The target is a cAMP-binding protein from Fusibacter.

Target sequence: MNDALRKIGSVVQFKQDDIIFFEGEPGDAIYILLSGSVIACRTSDIDGRMIVLATLNTGAVFGEMAVIHEHKRSATIIAQAPILALRIDKANFGQFIMLEPKYAINMLKTLAGRIECTRSRCGEKGC

Starting nanobody binder, numbered sequentially rather than by an antibody scheme: QVQLVESGGGLVQPGRSLRLSCAASGYTIERKALAWYRQAPGKQRELVASIFSEENTYYADSVKGRFTISRDNGKNTVYLQMNSLKPEDTAVYYCNVPLSDYWGQGTQVTVSS

In silico complex, binder last:
Amino acid sequence: MNDALRKIGSVVQFKQDDIIFFEGEPGDAIYILLSGSVIACRTSDIDGRMIVLATLNTGAVFGEMAVIHEHKRSATIIAQAPILALRIDKANFGQFIMLEPKYAINMLKTLAGRIECTRSRCGEKGC
Amino acid sequence: QVQLVESGGGLVQPGRSLRLSCAASGYTIERKALAWYRQAPGKQRELVASIFSEENTYYADSVKGRFTISRDNGKNTVYLQMNSLKPEDTAVYYCNVPLSDYWGQGTQVTVSS
């Protein structure tokens, strides 16, 4: 891990099945997964069951949406195994992007993919 | 190795209350999702309540306002407080860890005159 990144964030640990944050909570930080894996999920409004949206592996960034949009968390993030993550406070988001521009590019690619998928499900381009 | 042990069930009259407990061993419940399910004879098991945090809970419509899920991290125990019990609440109640698919043995709750 880049030593400069350690200056703008904190390494945090989570045990298997720990909830890192819950959908609907205010977003105050982003996370970079350093080891292990997490799942992104939401709770069904119909029956309260957990719906898995994605599995994220080492190197993934999560929690970015609430920081970028200044909105509440869009998904619940749960550790699938013991994990290490770098927690970067939202105040340091700009510094993170400057230090590691490849993460910014990957986040843009991910968001673009979500937009294309949403437009396809709407049945028209440019919904 | 992981064990979930439910207790507190029994036979009660309609309108009364029960408090179910689920003691966990081999598994730390703090910061985990936990749930209570129930299964009446001949029916599918249904989710009754779940807790992610004190501020993030779910209740089935049939129990909203009457049941409360909670936990005590110090005792490593999750609770279901069941108030204003009705005959349709009669079922075996199971404690569950959804993500790791751990289940307790169940405790019978019977609501009858």
């Amino acid at each position: 891990m880049n030593d400069a990144l350690r200056k703008i964030g904190s390494v945090v640990q989570f045990k298997q099945d720990d909830i890192i944050f819950f959908e609907g909570e205010p977003g105050d930080a982003i996370y970079i997964l350093l080891s292990g894996s997490v799942i992104a999920c939401r709770t069904s409004d119909i029956d309260g069951r957990m719906i898995v949206l994605a599995t994220l592996n080492t190197g993934a960034v999560f929690g970015e949406m609430a920081v970028i949009h200044e909105h509440k968390r869009s998904a619940t993030i749960i550790a699938q195994a013991p994990i290490l993550a770098l927690r970067i406070d939202k105040a340091n988001f700009g510094q993170f992007i400057m230090l590691e521009p490849k993460y910014a590019i990957n986040m843009l690619k991910t968001l673009a993919g979500r937009i294309e998928c949403t437009r396809s499900r709407c049945g028209e381009k440019g919904c | 190795q992981v064990q979930l042990v439910e207790s507190g069930g029994g036979l009660v009259q309609p309108g009364r209350s029960l408090r179910l407990s689920c003691a966990a061993s081999g598994y730390t419940i703090e910061r985990k999702a936990l749930a209570w399910y129930r299964q009446a004879p001949g029916k599918q098991r249904e989710l009754v309540a779940s807790i992610f945090s004190e501020e993030n809970t779910y209740y089935a419509d049939s129990v909203k306002g009457r049941f409360t899920i909670s936990r005590d991290n110090g005792k490593n125990t999750v609770y279901l407080q069941m108030n204003s019990l009705k005959p349709e609440d009669t079922a075996v109640y199971y404690c569950n860890v959804p993500l790791s698919d751990y289940w307790g043995q169940g405790t019978q709750v019977t609501v009858s005159s």

Every structure and binding outcome described here is a computational prediction, not a measurement.

In the binder's CDR1, R31 rests against target D18 and hydrogen-bonds to the backbone of I19. In CDR2, N56 touches target F22 and hydrogen-bonds to E25. Will the target be bound less tightly after R31K/N56H?

Prediction: No, more tightly. K31 keeps the D18 contact and a backbone-to-backbone bond with I19, while H56 lies against F22 and E25. Binder Y27 and K32 lose some packing against the target. The histidine ring may suit this loop better than an amide, though this mutant alone cannot separate the swaps. It becomes the template, the best design so far, on which further swaps are made.

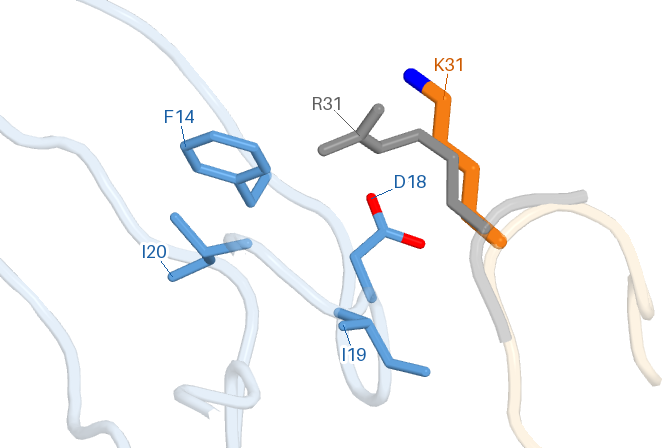
R31K beside target D18 and I19, with the old side chain gray, the new one orange and target residues blue. The close-ups each come from a single predicted structure, whose polar contacts are dashed; only those that persist from model to model count as bonds in the text.

Binder Y58, in CDR2, lies against target D47 and G48 and hydrogen-bonds to the D47 backbone. Would the Y58L mutant bind more weakly than the template, or more strongly?

Prediction: Much more weakly, most likely. No reliable bound arrangement emerges. Leucine's forked shape may fit this turn poorly, but the contacts do not explain so large a loss.

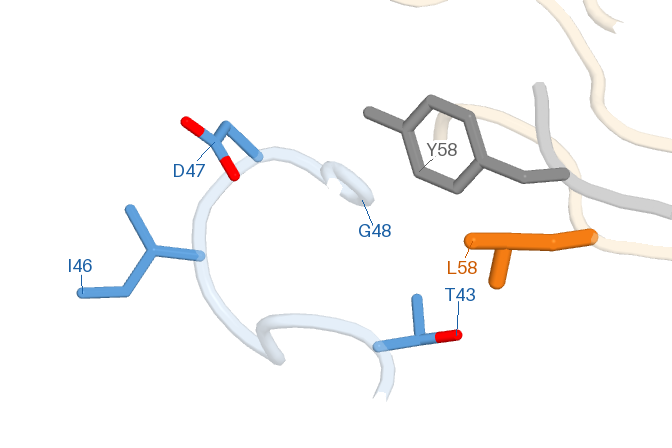
Y58L near target I46, D47 and G48.

In the binder's CDR1, K32 touches target D17 and forms a salt bridge with D18, while A33 just grazes target I19. Is there any binding benefit from K32R/A33P?

Prediction: None. The pair is a serious liability, and the binder can no longer be placed with confidence. Arginine keeps the charge but is bulkier, and proline restricts the backbone, so either could disturb the loop.

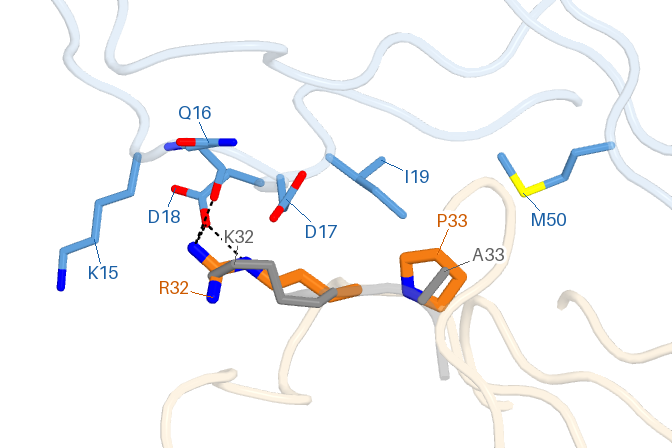
K32R/A33P with target D17, D18 and I19.

Y58T puts a small polar side chain in place of the binder ring that meets target D47 and G48. Is this mutant a worse binder than the template?

Prediction: No, it binds about the same. T58 only brushes target T43 and G48, the hydrogen bond to D47 is gone, and binder L99 loses contact with target D17. Apparently neither the ring nor its hydrogen bond is essential. The template keeps Y58.

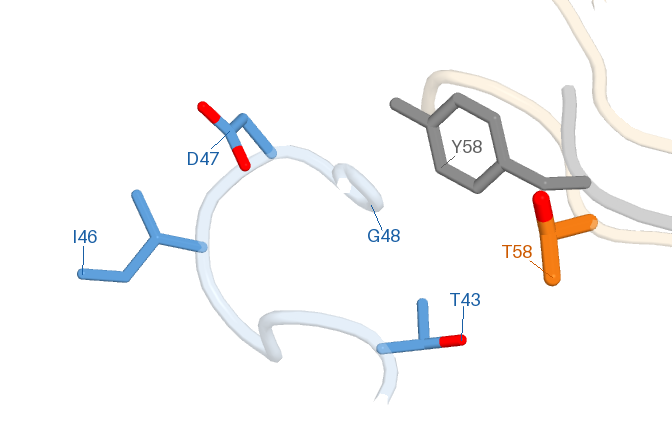
Y58T near target T43, D47 and G48.

Binder Y27, in CDR1, hydrogen-bonds to target D17, and binder S50, in CDR2, makes glancing contact with target G48. Will the target be bound less tightly after Y27N/S50A?

Prediction: Yes, far less tightly, with no dependable placement of the binder. Asparagine lacks the ring's bulk and alanine lacks serine's hydroxyl. Either feature might support the binding loops, so the blame cannot be assigned.

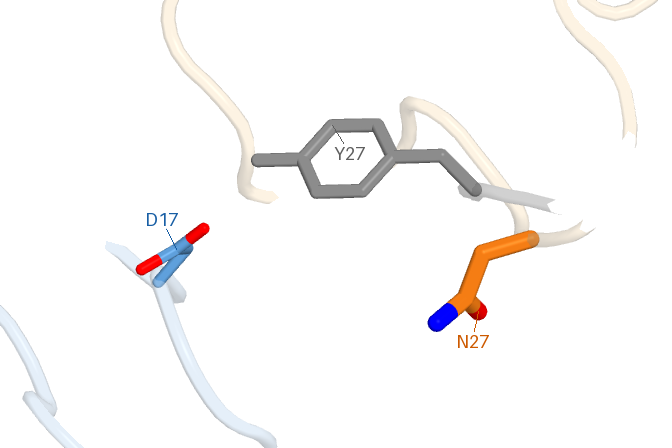
Y27N near target D17, with the mutant laid onto the template's pose.

Binder F52, in CDR2, sits against target I19 and F22, while binder A33 scarcely reaches I19. Would the A33V/F52V mutant bind more weakly than the template, or more strongly?

Prediction: Far more weakly, most likely, and the bound structure is uncertain. Valine at 52 may be too short to cover this hydrophobic patch, or valine at 33 may crowd its surroundings.

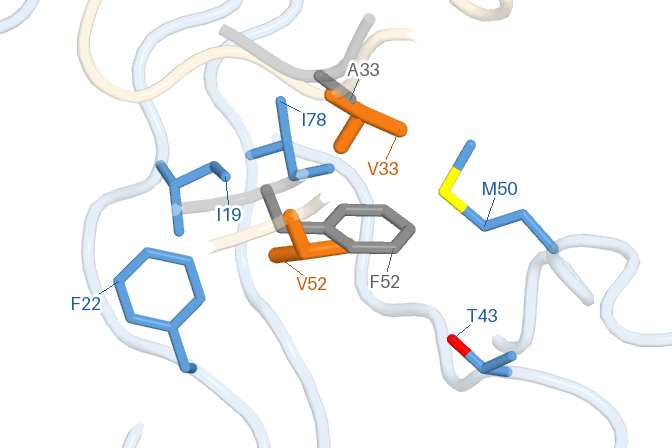
A33V/F52V with target I19, F22 and M50.

Y27S/F52K replaces the binder's tyrosine at target D17 with serine, and its phenylalanine at target I19 and F22 with lysine. Does binding benefit?

Prediction: No, it suffers badly, and no convincing complex forms. A charge against a hydrophobic patch is plausibly costly, although shrinking residue 27 could also contribute.

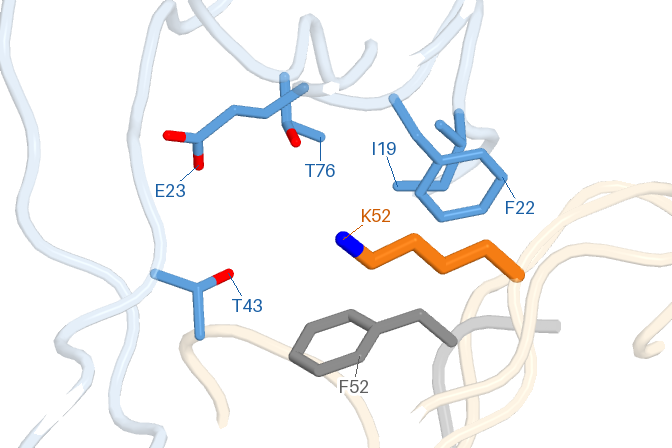
F52K near target I19, F22 and E23.

Y58F removes only the hydroxyl from the binder tyrosine that touches target G48 and hydrogen-bonds to the D47 backbone. Is the binder worse for it?

Prediction: No, it binds about as well. F58 still lies against D47 and G48, and binder K32 regains packing with target D18. As with threonine, the hydrogen bond looks dispensable. The template is unchanged.

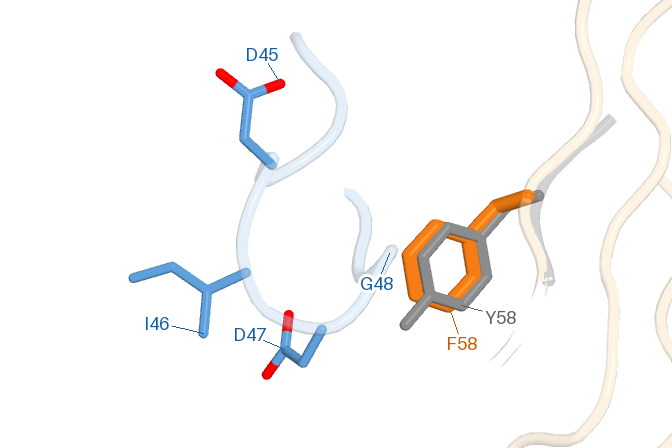
Y58F beside target I46, D47 and G48.

Binder K31 touches target D18 and pairs its backbone with that of I19. Will the target be bound less tightly after K31R restores the starting residue?

Prediction: No, about equally tightly. R31 makes the same contacts, and binder K32 again packs against D18. A backbone bond can presumably be made with either long, basic residue. Since this mutant differs from the start only by N56H, that swap probably accounts for the earlier gain. The template keeps K31.

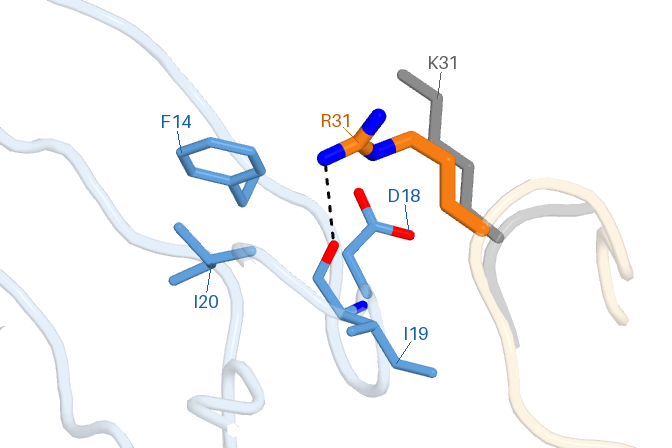
K31R with target F14, D18, I19 and I20.

F52L exchanges the binder's aromatic ring at target I19 and F22 for an aliphatic side chain. Would this mutant bind more weakly than the template, or more strongly?

Prediction: More strongly, most likely. L52 still contacts I19 and F22. Binder S53 now meets F22 too, and binder Y27 settles against target D17, though binder L99 leaves it. Leucine may cover the patch while letting the loop sit closer. This mutant becomes the template.

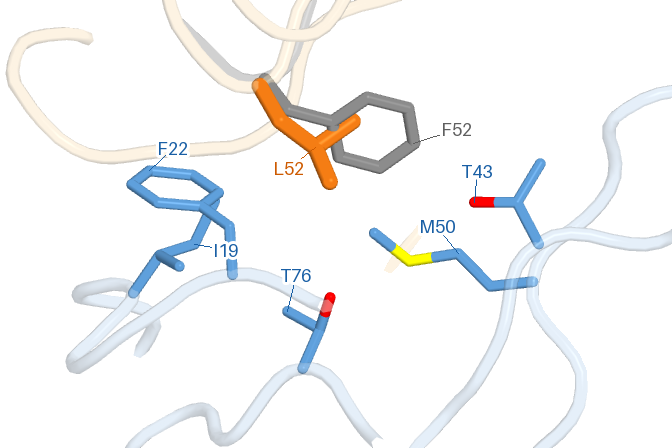
F52L among target I19, F22, T43 and M50.

Binder S53, in CDR2, touches target F22, and binder S100, in CDR3, hydrogen-bonds to target D17. Is there any binding benefit from S53D/S100I?

Prediction: None. It is a major liability, leaving no trustworthy pose. Both swaps look mismatched: one puts a negative charge beside an aromatic ring, and the other a bulky hydrocarbon beside a carboxylate. Either could be responsible.

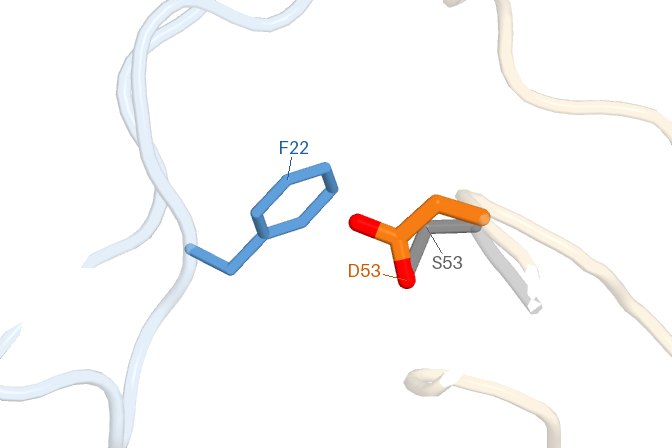
S53D beside target F22, with the mutant laid onto the template's pose.

Binder Y27 both leans on target D17 and hydrogen-bonds to it. Is the binder worse than the template after Y27F?

Prediction: No, it binds about the same. F27 makes no lasting target contact, binder V97 now touches D17, and binder Y37 loses its packing against target R49. The hydroxyl seems expendable here, so its loss alone probably does not explain the earlier Y27 mutants. The template retains Y27.

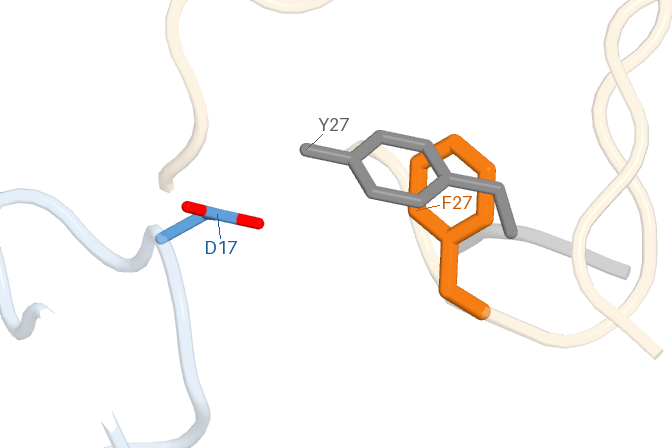
Y27F near target D17.

Binder L52 covers target I19 and F22, and binder S100 hydrogen-bonds to target D17. Will the target be bound less tightly after L52I/S100L?

Prediction: Yes, much less tightly, and the complex cannot be modelled reliably. Isoleucine branches closer to the backbone than leucine and may fit the patch poorly. Like S53D/S100I, this mutant also places a large hydrophobic residue near D17, making that another suspect.

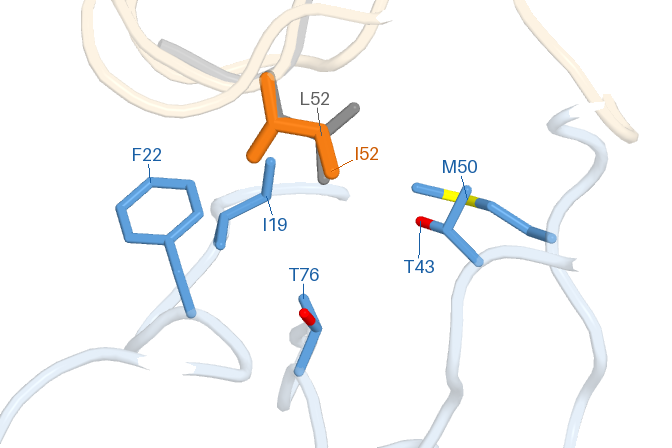
L52I near target I19 and F22, with the mutant laid onto the template's pose.

Binder H56 lies against target F22 and E25, while binder Y102, in CDR3, has no consistent contact with the target. Would the H56R/Y102R mutant bind more weakly than the template, or more strongly?

Prediction: More strongly, most likely. R56 stays against F22 and hydrogen-bonds to the backbone of target E23. R102 forms a salt bridge with target D17. Binder L99 gains contact with target C41, while binder Y37 loses packing against target R49. Long, positive side chains plausibly suit these acidic loops, though neither swap can be credited alone. Both enter the template.

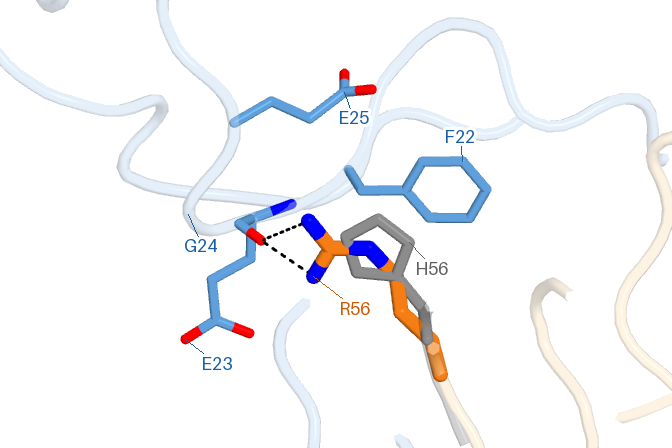
H56R with target F22, E23, G24 and E25.

In this template, binder L52 still meets target I19 and F22, but binder S100 has no stable target partner. Is there any binding benefit from L52I/S100T?

Prediction: None. It is a liability. I52 keeps F22 but loses I19, and T100 only skims target D17. The missing I19 contact suggests that isoleucine is a poorer shape for the patch, although threonine may share the blame.

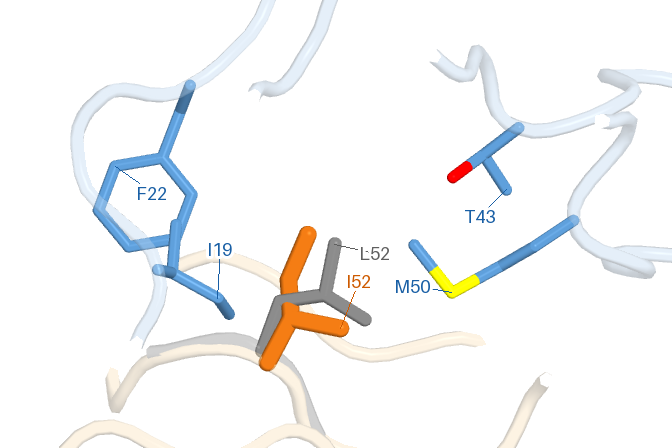
L52I among target I19, F22, T43 and M50.

Y27F/L52T removes the binder hydroxyl that bonds to target D17 and puts threonine where leucine meets target I19 and F22. Is this mutant a worse binder than the template?

Prediction: Yes, it binds far worse, with no credible bound pose. Y27F alone is tolerated in the previous template, so L52T is the likelier cause. Threonine is probably too short and polar for this patch.

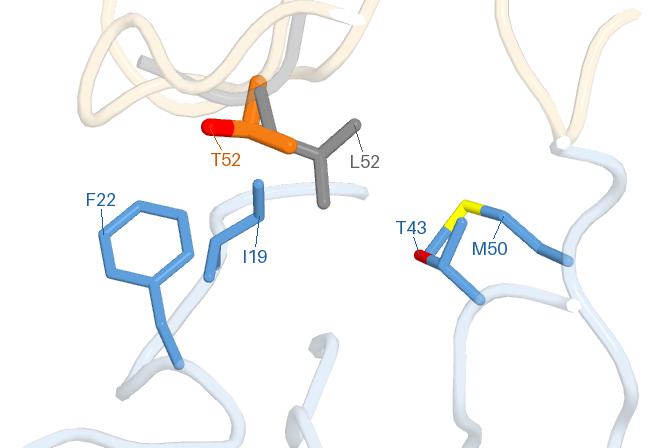
L52T near target I19 and F22, with the mutant laid onto the template's pose.

The best design overall carries R31K/F52L/N56R/Y102R relative to the start. It is predicted to bind far better than the starting nanobody, and its interface is modelled with confidence.

Final sequence: QVQLVESGGGLVQPGRSLRLSCAASGYTIEKKALAWYRQAPGKQRELVASILSEERTYYADSVKGRFTISRDNGKNTVYLQMNSLKPEDTAVYYCNVPLSDRWGQGTQVTVSS

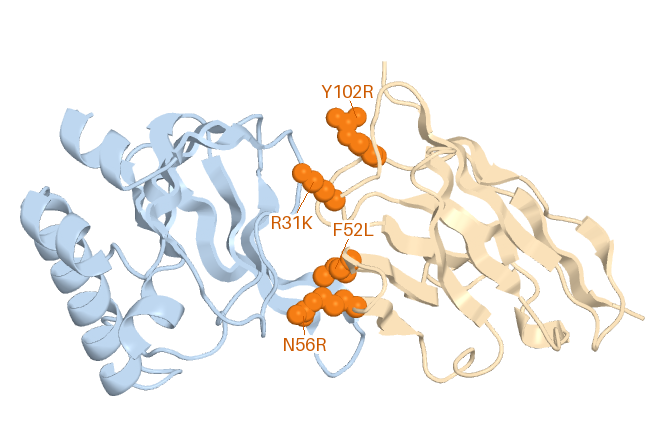
The final complex, with the target pale blue, the binder pale orange and side chains that differ from the start as orange spheres.

The predictions favor a binder that covers target I19 and F22 with a well-fitted hydrophobic side chain and offers positive charge to the acidic loops nearby. At binder position 52, leucine is preferred to phenylalanine. Arginines at 56 and 102 are favored as a pair, reaching the target's E23 backbone and D17 side chain, while binder K32 bridges to target D18. Binder position 31 bonds to target I19 through its backbone and accepts lysine or arginine.

The modelled interface also includes binder Y37 and L47 at target R49, and binder P98 and L99 around target M50, though no swap tests them. The binder's tyrosine hydroxyls at 27 and 58 each appear optional: 27 accepts phenylalanine, and 58 accepts phenylalanine or threonine.

The predictions argue against leucine at binder position 58. Less certainly, because the evidence comes from paired swaps, they disfavor beta-branched residues or lysine at 52, bulky hydrophobic residues at 100, small polar residues at 27, aspartate at 53, and proline or valine at 33.